# Designing a minibinder against an HK97 gp10 family phage protein

This site on an HK97 gp10 family phage protein poses a mixed chemical problem. Hydrophobic side chains lie among acidic and basic ones, next to a strand with backbone groups available for hydrogen bonding. A binder has to cover the nonpolar surface while leaving the polar groups with partners or access to water.

Target sequence: MIKVEKTADTLFRGIDNMMAGAKEDYIKMSTVGGKELSGYSKEQVDGWDDKIKVKAGQKYIKIVHDTGVFAFVNIHDNAKFKKGDIFKAAGYNKPALNSARGNVLEGNYYIQWQGPLYMDSQRRLRG

The binder is a helical miniprotein of 83 residues.

Starting sequence: MSDKELKKLEKKAKKFLKKLKKKKTKKAKHKFIVKNKDMLFAYFEELNKRGKISDDLTTKISQAILNSDKKDQLESLMEKVLN

In silico complex, binder last:
């Protein structure tokens, strides 16, 4: 996993930071033990950005990577959540609204190449 | 940002657009956009902050920078702003 430390002034720049973190995690995972990036993993890294899709709805921005939903990002503050809050997918068009997994504007959150952390993993890192 | 910093970014954005137009393939254009995304975000966000471009246009440009399906739109969007 990678810690995204950068803040952002806008949702789209925050999303770019998040996806850069995910790409960095993929590279880190693919080069464990000092192995070179080669073959399939090199193709995935070279094509990483070409697989990013960003679809803004009324409440959420949906981020798709390749064929799967990577995350949702909250567009507006509401009673429970803030603008920029990151959610896992509960379905292709449905965010998991049990907890935010970070905030793309605030930074200082962990990300994996597959998506935001599960709650138990996030809780262990906070200590 | 300062007016001096914005003028610097505008020069970079104009050079970027000139080079983007010369790329021969869609794939080369997309890679060039990705390489320059930080400068592009900084410039167009500052234009929006100053009221020079609308929120709607800023959103379209941001999507064209990030969204693989919309990167082909960036060239024409930039021409509307810079020309």
């Amino acid at each position: 996993m990678i810690k995204v430390e950068k803040t952002a002034d806008t949702l789209f720049r925050g999303i770019d930071n998040m996806m850069a973190g995910a790409k960095e995690d993929y590279i880190k995972m693919s080069t464990v033990g000092g192995k070179e990036l080669s073959g399939y993993s090199k193709e995935q890294v070279d094509g990483w950005d070409d697989k990013i899709k960003v679809k803004a709805g009324q409440k959420y921005i949906k981020i798709v990577h390749d064929t799967g939903v990577f995350a949702f990002v909250n567009i507006h503050d509401n009673a429970k959540f803030k603008k920029g809050d990151i959610f896992k997918a509960a379905g292709y068009n449905k965010p998991a609204l049990n907890s935010a997994r970070g905030n793309v504007l605030e930074g200082n959150y962990y990300i994996q190449w597959q998506g935001p952390l599960y709650m138990d993993s996030q809780r262990r890192l906070r200590g | 940002m300062s007016d001096k910093e914005l003028k610097k970014l505008e020069k970079k954005a104009k050079k970027f657009l000139k080079k983007l137009k010369k790329k021969k393939t869609k794939k080369a254009k997309h890679k060039f956009i990705v390489k320059n995304k930080d400068m592009l975000f900084a410039y167009f966000e500052e234009l929006n902050k100053r009221g020079k471009i609308s929120d709607d246009l800023t959103t379209k440009i941001s999507q064209a920078i990030l969204n693989s399906d919309k990167k082909d739109q960036l060239e024409s969007l930039m021409e509307k702003v810079l020309n």

Nothing here is measured: all structures and outcomes are computed predictions. Each variant makes one substitution in the baseline, the best design so far, and is compared with it. Substitutions always refer to the binder.

## Helix 3, the loop and the start of helix 4

With L66R, the binder's predicted hold on the target loosens sharply. L66, on helix 3, rests against target I15, D16 and V54, whereas the arginine variant has no reliable bound arrangement. A long, charged side chain probably fits this largely hydrophobic spot poorly, even with an aspartate nearby. Leucine stays.

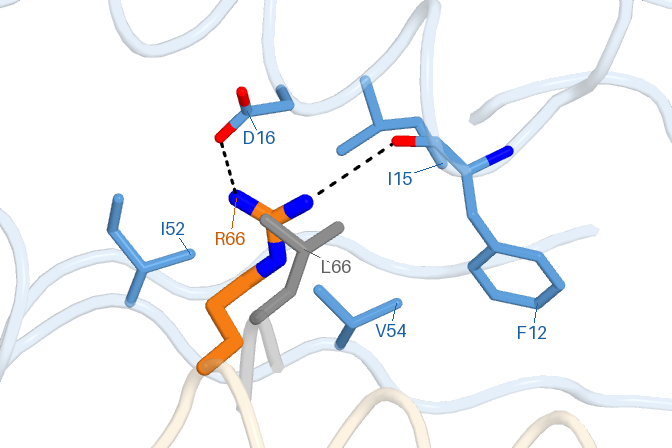
L66R beside target F12, I15, D16, I52 and V54, with the old side chain in gray, the new in orange and target residues in blue. Dashes in these pictures mark polar contacts in a single prediction; a bond that most other predictions lack is treated as absent in the text.

Our model suggests that N67W greatly hinders recognition of the target. N67, in the loop after helix 3, lies against target K53 and hydrogen bonds to the backbone of target V54. With tryptophan, the binder cannot be placed with confidence, perhaps because the ring is too large to sit beside the strand. The baseline stands.

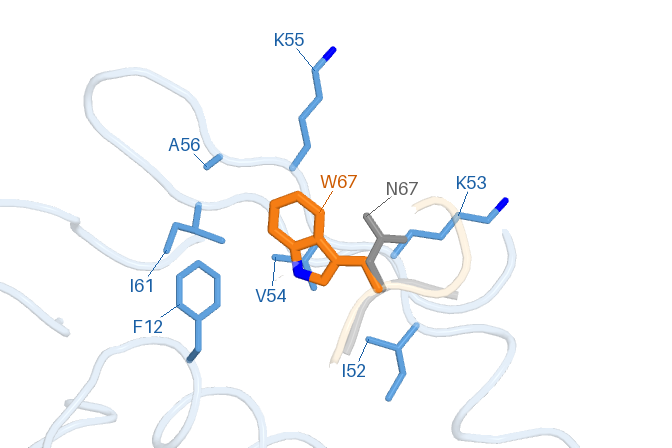
N67W among target residues including F12, I52, K53 and V54.

In the prediction, K71R appears highly favorable to binding. K71, on helix 4, only grazes target D49, but arginine hydrogen bonds to that residue's backbone and forms a salt bridge with target D50. Its broad guanidinium group plausibly lets it serve both partners. Elsewhere, binder K49 gains a salt bridge with target D9, and binder D38 loses a backbone hydrogen bond to target R13. K71R joins the baseline.

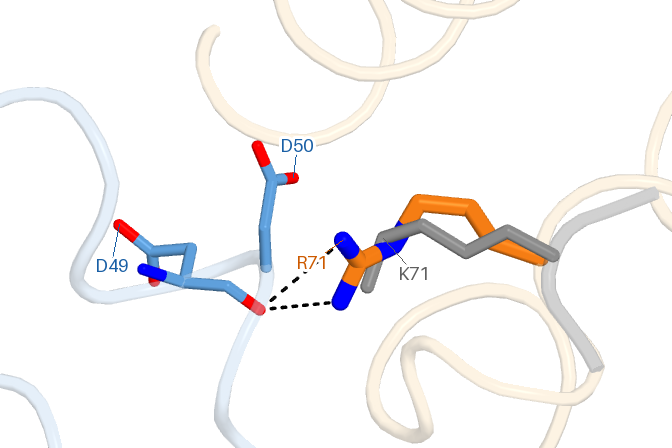
K71R beside target D49 and D50.

The computed verdict on S68Y is much worse binding. In the loop, S68 hydrogen bonds to the backbone of target D50 and I52. Tyrosine keeps the packing against D50 and a separate backbone-to-backbone bond with I52, but loses the bonds made by the serine side chain. Its hydroxyl is presumably too far out to replace them, and serine is retained.

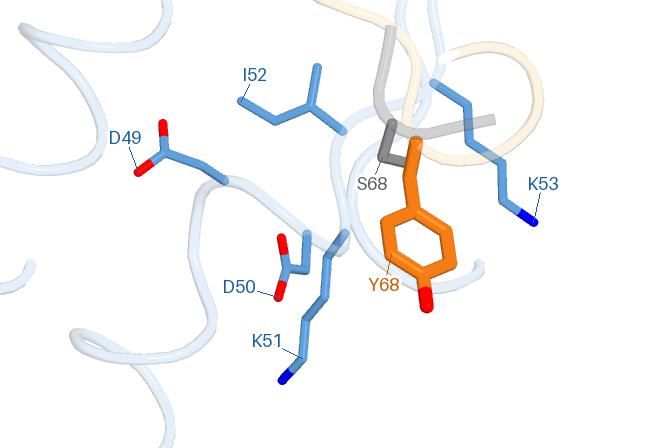
S68Y with target D49 through K53.

S62A is predicted neither to help nor to hurt binding. Serine and alanine at this helix 3 position both lie against target F12, which suggests that the hydroxyl adds little. The substitution is not carried forward.

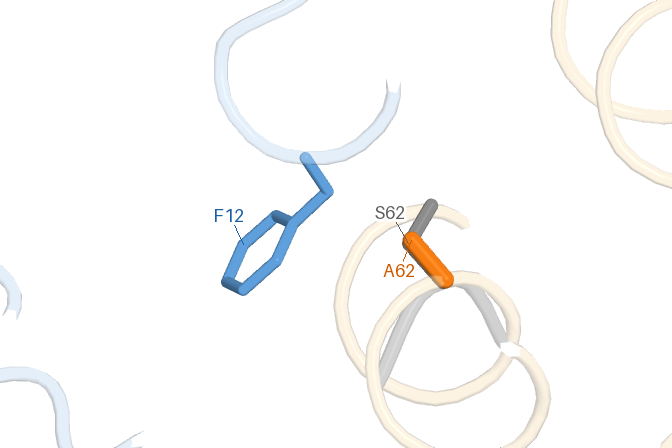
S62A beside target F12.

## Helix 2 and the charged edge of the loop

V34N leaves modelled binding about as it is. V34, on helix 2, touches target D49, and asparagine keeps that contact while adding a hydrogen bond to target D50. The new bond may only repay the cost of taking water from the polar groups. Valine stays.

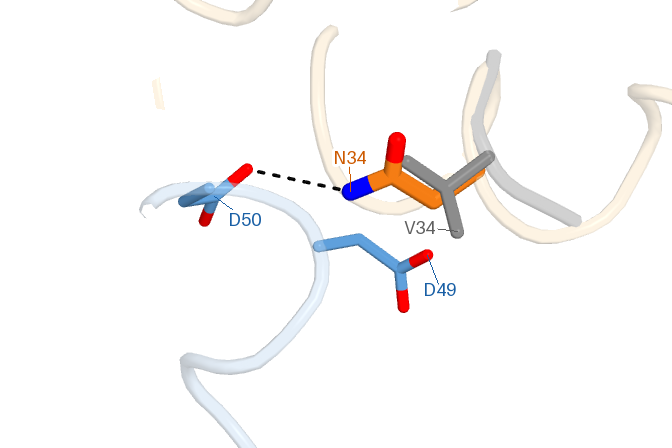
V34N beside target D49 and D50.

With D69V, the expected hold on the target loosens. D69, in the loop, both lies against target K53 and forms a salt bridge with it. Valine preserves only the packing, so the missing negative charge is the likely cost. The baseline keeps aspartate.

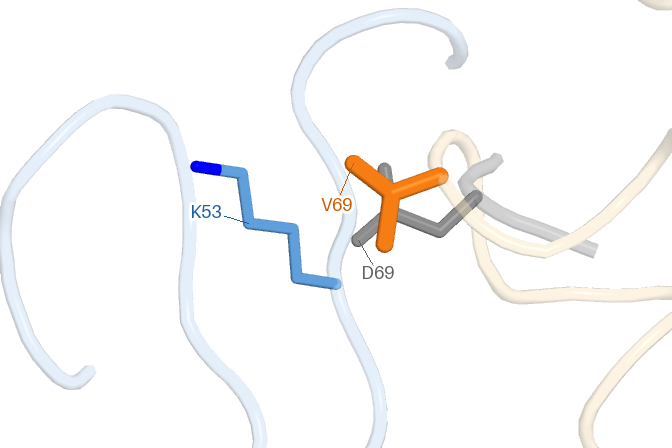
D69V beside target K53.

The model suggests that F41M severely hinders recognition. From helix 2, F41 spans target F12, R13 and D16, while methionine reaches only F12 and R13. Binder E45 also stops packing against target R13, and binder L66 loses contact with target I15 and V54. A broad, rigid ring seems to seat this region better than a flexible chain, and phenylalanine remains.

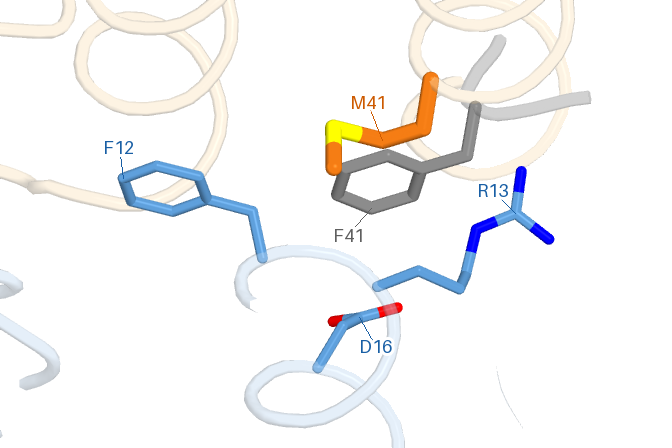
F41M with target F12, R13 and D16.

K37R, placed in the baseline, seems unfavorable to predicted binding. K37, on helix 2, forms salt bridges with target D16 and D49. Arginine keeps both and adds packing against D16, while binder D38 gains a salt bridge with target K6. These contacts do not explain the decline. Lysine stays.

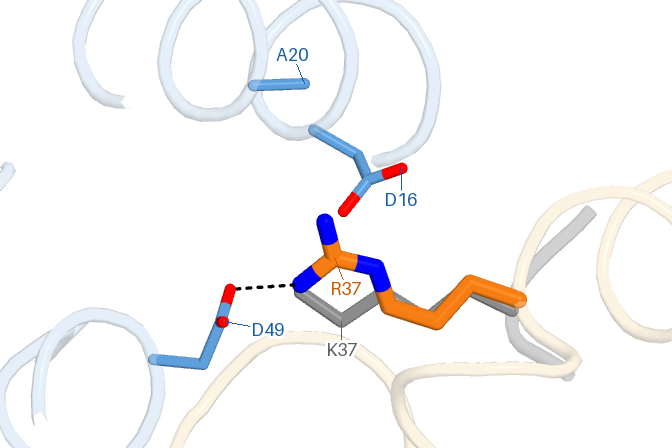
K37R with target D16, A20 and D49.

For K37H, the computed verdict is far worse binding. Where lysine links target D16 and D49, the histidine variant yields no dependable model of the complex. Histidine is shorter and mostly uncharged at neutral pH, so it is probably a poor partner for these acids. It is set aside.

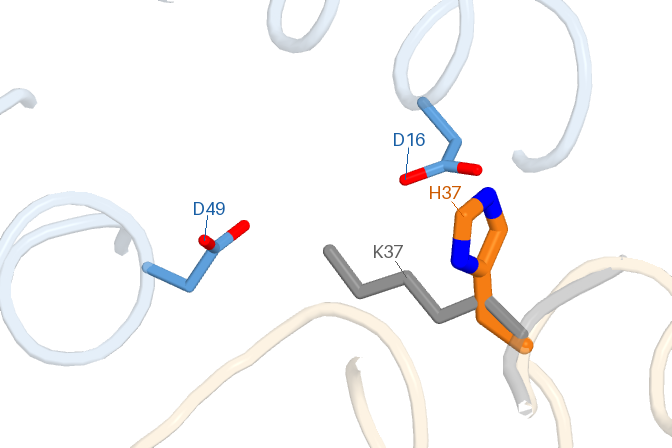
K37H laid onto the earlier design's pose, with target D16 and D49.

## The target strand and the helix beside it

N67S is predicted to help binding. Like asparagine, serine lies against target K53 and V54 and hydrogen bonds to the V54 backbone. The differences are elsewhere: binder Q63 gains a hydrogen bond to the backbone of target A56, while the salt bridges from binder K37 to target D49 and binder K49 to target D9 disappear, as does binder L66's contact with target V54. The smaller residue may let the loop settle more comfortably, though the contacts give no clear reason. N67S enters the baseline alongside K71R.

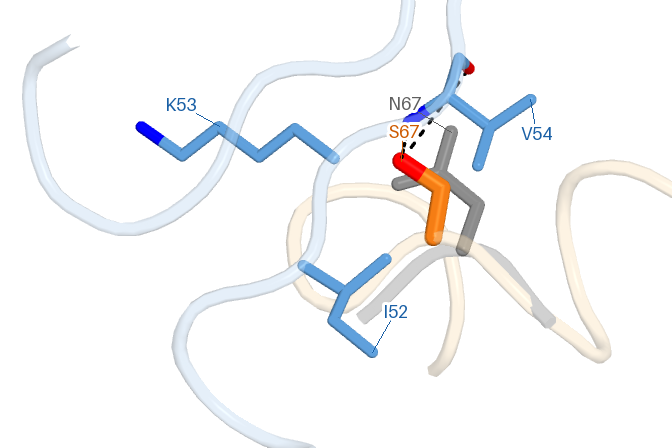
N67S with target I52, K53 and V54.

K37L greatly weakens modelled binding. In this baseline, K37 lies against target D16 and pairs with its charge. With leucine, the binder's placement becomes uncertain, which suggests that a nonpolar side chain cannot stand in for the ion pair. Lysine is retained.

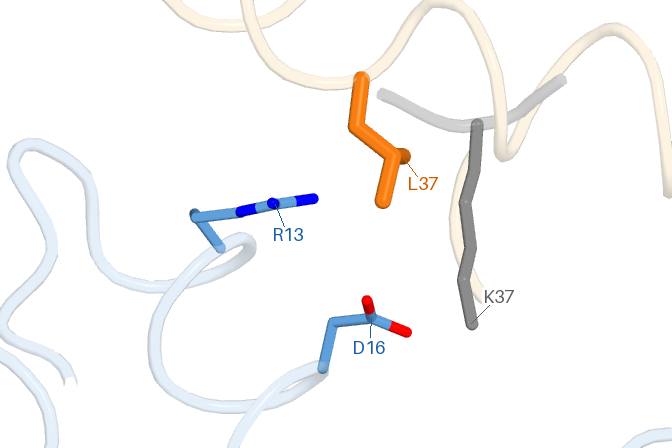
K37L with target R13 and D16.

With Q63I, the predicted hold on the target tightens. Isoleucine keeps this helix 3 position against target F12 but gives up the hydrogen bond to the backbone of target A56. Binder K37 also regains its salt bridge with target D49. A hydrophobic partner for the aromatic ring is plausibly worth more than the lost bond. Q63I is carried forward.

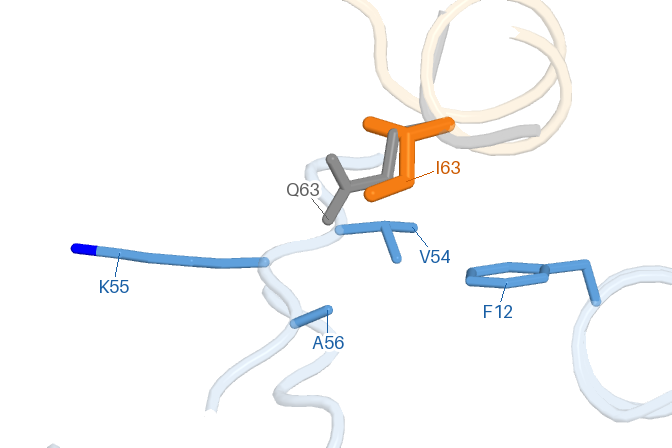
Q63I with target F12, V54, K55 and A56.

## Helix 1, helix 2 and the loop

Our model suggests that L6F has essentially no effect on recognition. Neither leucine nor phenylalanine at this helix 1 position makes a lasting contact with the target, which fits the neutral result. The baseline is unchanged.

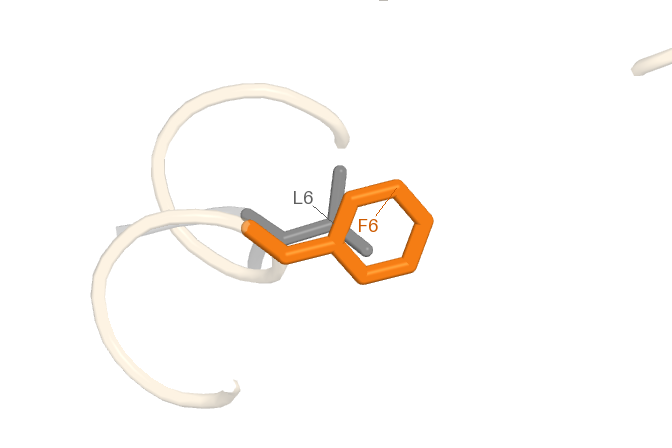
L6F, with no target residue near enough to draw.

K37F appears strongly unfavorable to computed binding. Lysine lies against target D16 and pairs with both D16 and D49, whereas phenylalanine finds no consistent partner. The binder shifts on the target, and binder E45 loses its packing and salt bridge with target R13. The lysine's charge probably helps set the binder's position, and it stays.

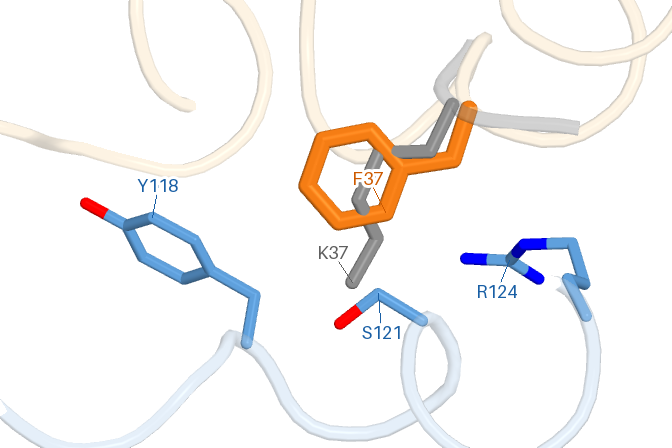
K37F, with the old binder laid onto the new pose and target Y118, S121 and R124 drawn.

The predicted verdict on S67F is much poorer binding. Phenylalanine touches target I52 and V54 instead of K53 and V54, and the hydrogen bond to the V54 backbone is gone. Binder V34 loses contact with target D49, while binder K37 loses its packing against target D16 and its salt bridge with D49. As with tryptophan, bulk here probably disturbs how the binder sits. Serine remains.

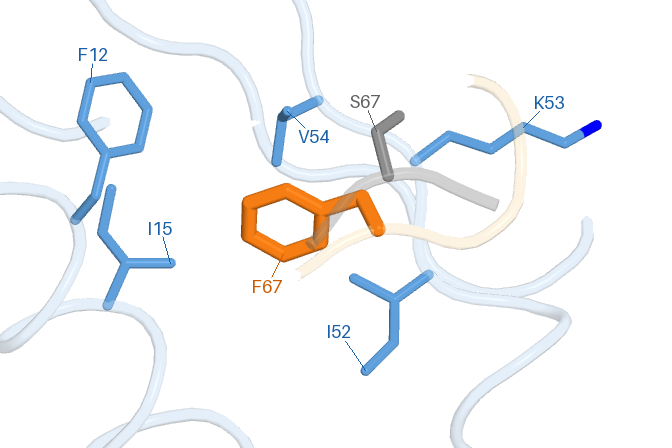
S67F with target F12, I15, I52, K53 and V54.

E45N neither helps nor hurts modelled binding. E45, on helix 2, lies against target T10 and R13, with a hydrogen bond to the first and a salt bridge to the second. Asparagine only brushes target D9, T10 and R13. The glutamate's interactions apparently bring little net benefit, perhaps because water competes for them. The substitution is not adopted.

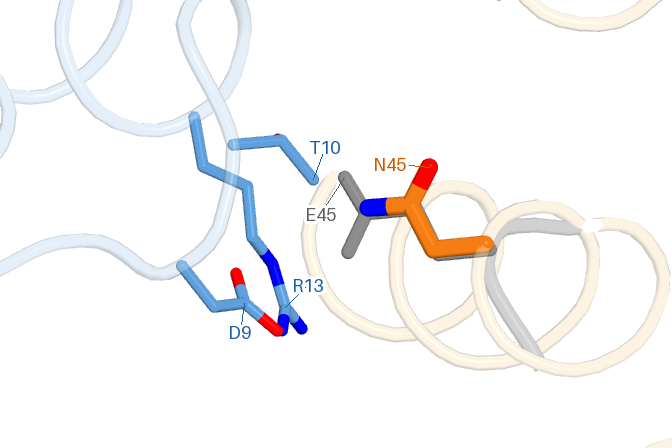
E45N with target D9, T10 and R13.

F41Y weakens predicted binding. Tyrosine stays against target R13 and D16 and adds a hydrogen bond to D16, but loses contact with target F12. Binder K37 also loses its salt bridge with target D49, although binder L66 regains target V54 and binder D38 no longer sits close to the like charge of target D16. Satisfying the hydroxyl may draw the ring away from its aromatic partner. Phenylalanine is kept.

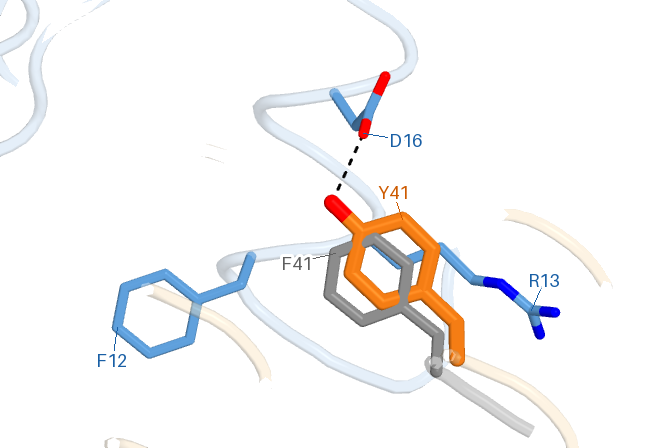
F41Y with target F12, R13 and D16.

## The whole interface

The best design is Q63I+N67S+K71R. It is predicted to bind far better than the starting design, and its interface is modelled with confidence.

Final sequence: MSDKELKKLEKKAKKFLKKLKKKKTKKAKHKFIVKNKDMLFAYFEELNKRGKISDDLTTKISIAILSSDKRDQLESLMEKVLN

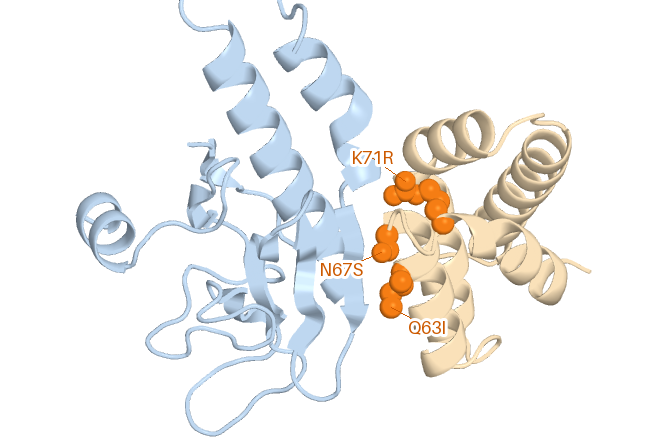
The final complex, with the target in pale blue, the binder in pale orange and the side chains that differ from the start as orange spheres.

The predictions favor a hydrophobic center, with binder F41, I63 and L66 gathered around target F12 and the leucine also reaching target I15. Phenylalanine suits position 41 better than methionine or tyrosine, and arginine is best avoided at 66.

Along the target strand, they favor small hydrogen-bonding side chains. Serines at binder positions 67 and 68 engage the target backbone, and the aromatic replacements tried there fare much worse. At binder position 69, aspartate is preferred to valine beside target K53, although their salt bridge is absent from the final model.

The target's acids call for particular cations: lysine at binder position 37 for target D16 and D49, and arginine at 71 for target D50 and the D49 backbone. Histidine, leucine and phenylalanine at 37 all carry large predicted penalties, and even arginine falls short. Binder positions 6, 34, 45 and 62 each tolerate the one substitution tried. Across this site, an extra hydrogen bond does not by itself improve predicted binding, so packing and side-chain size deserve as much attention as polar contacts.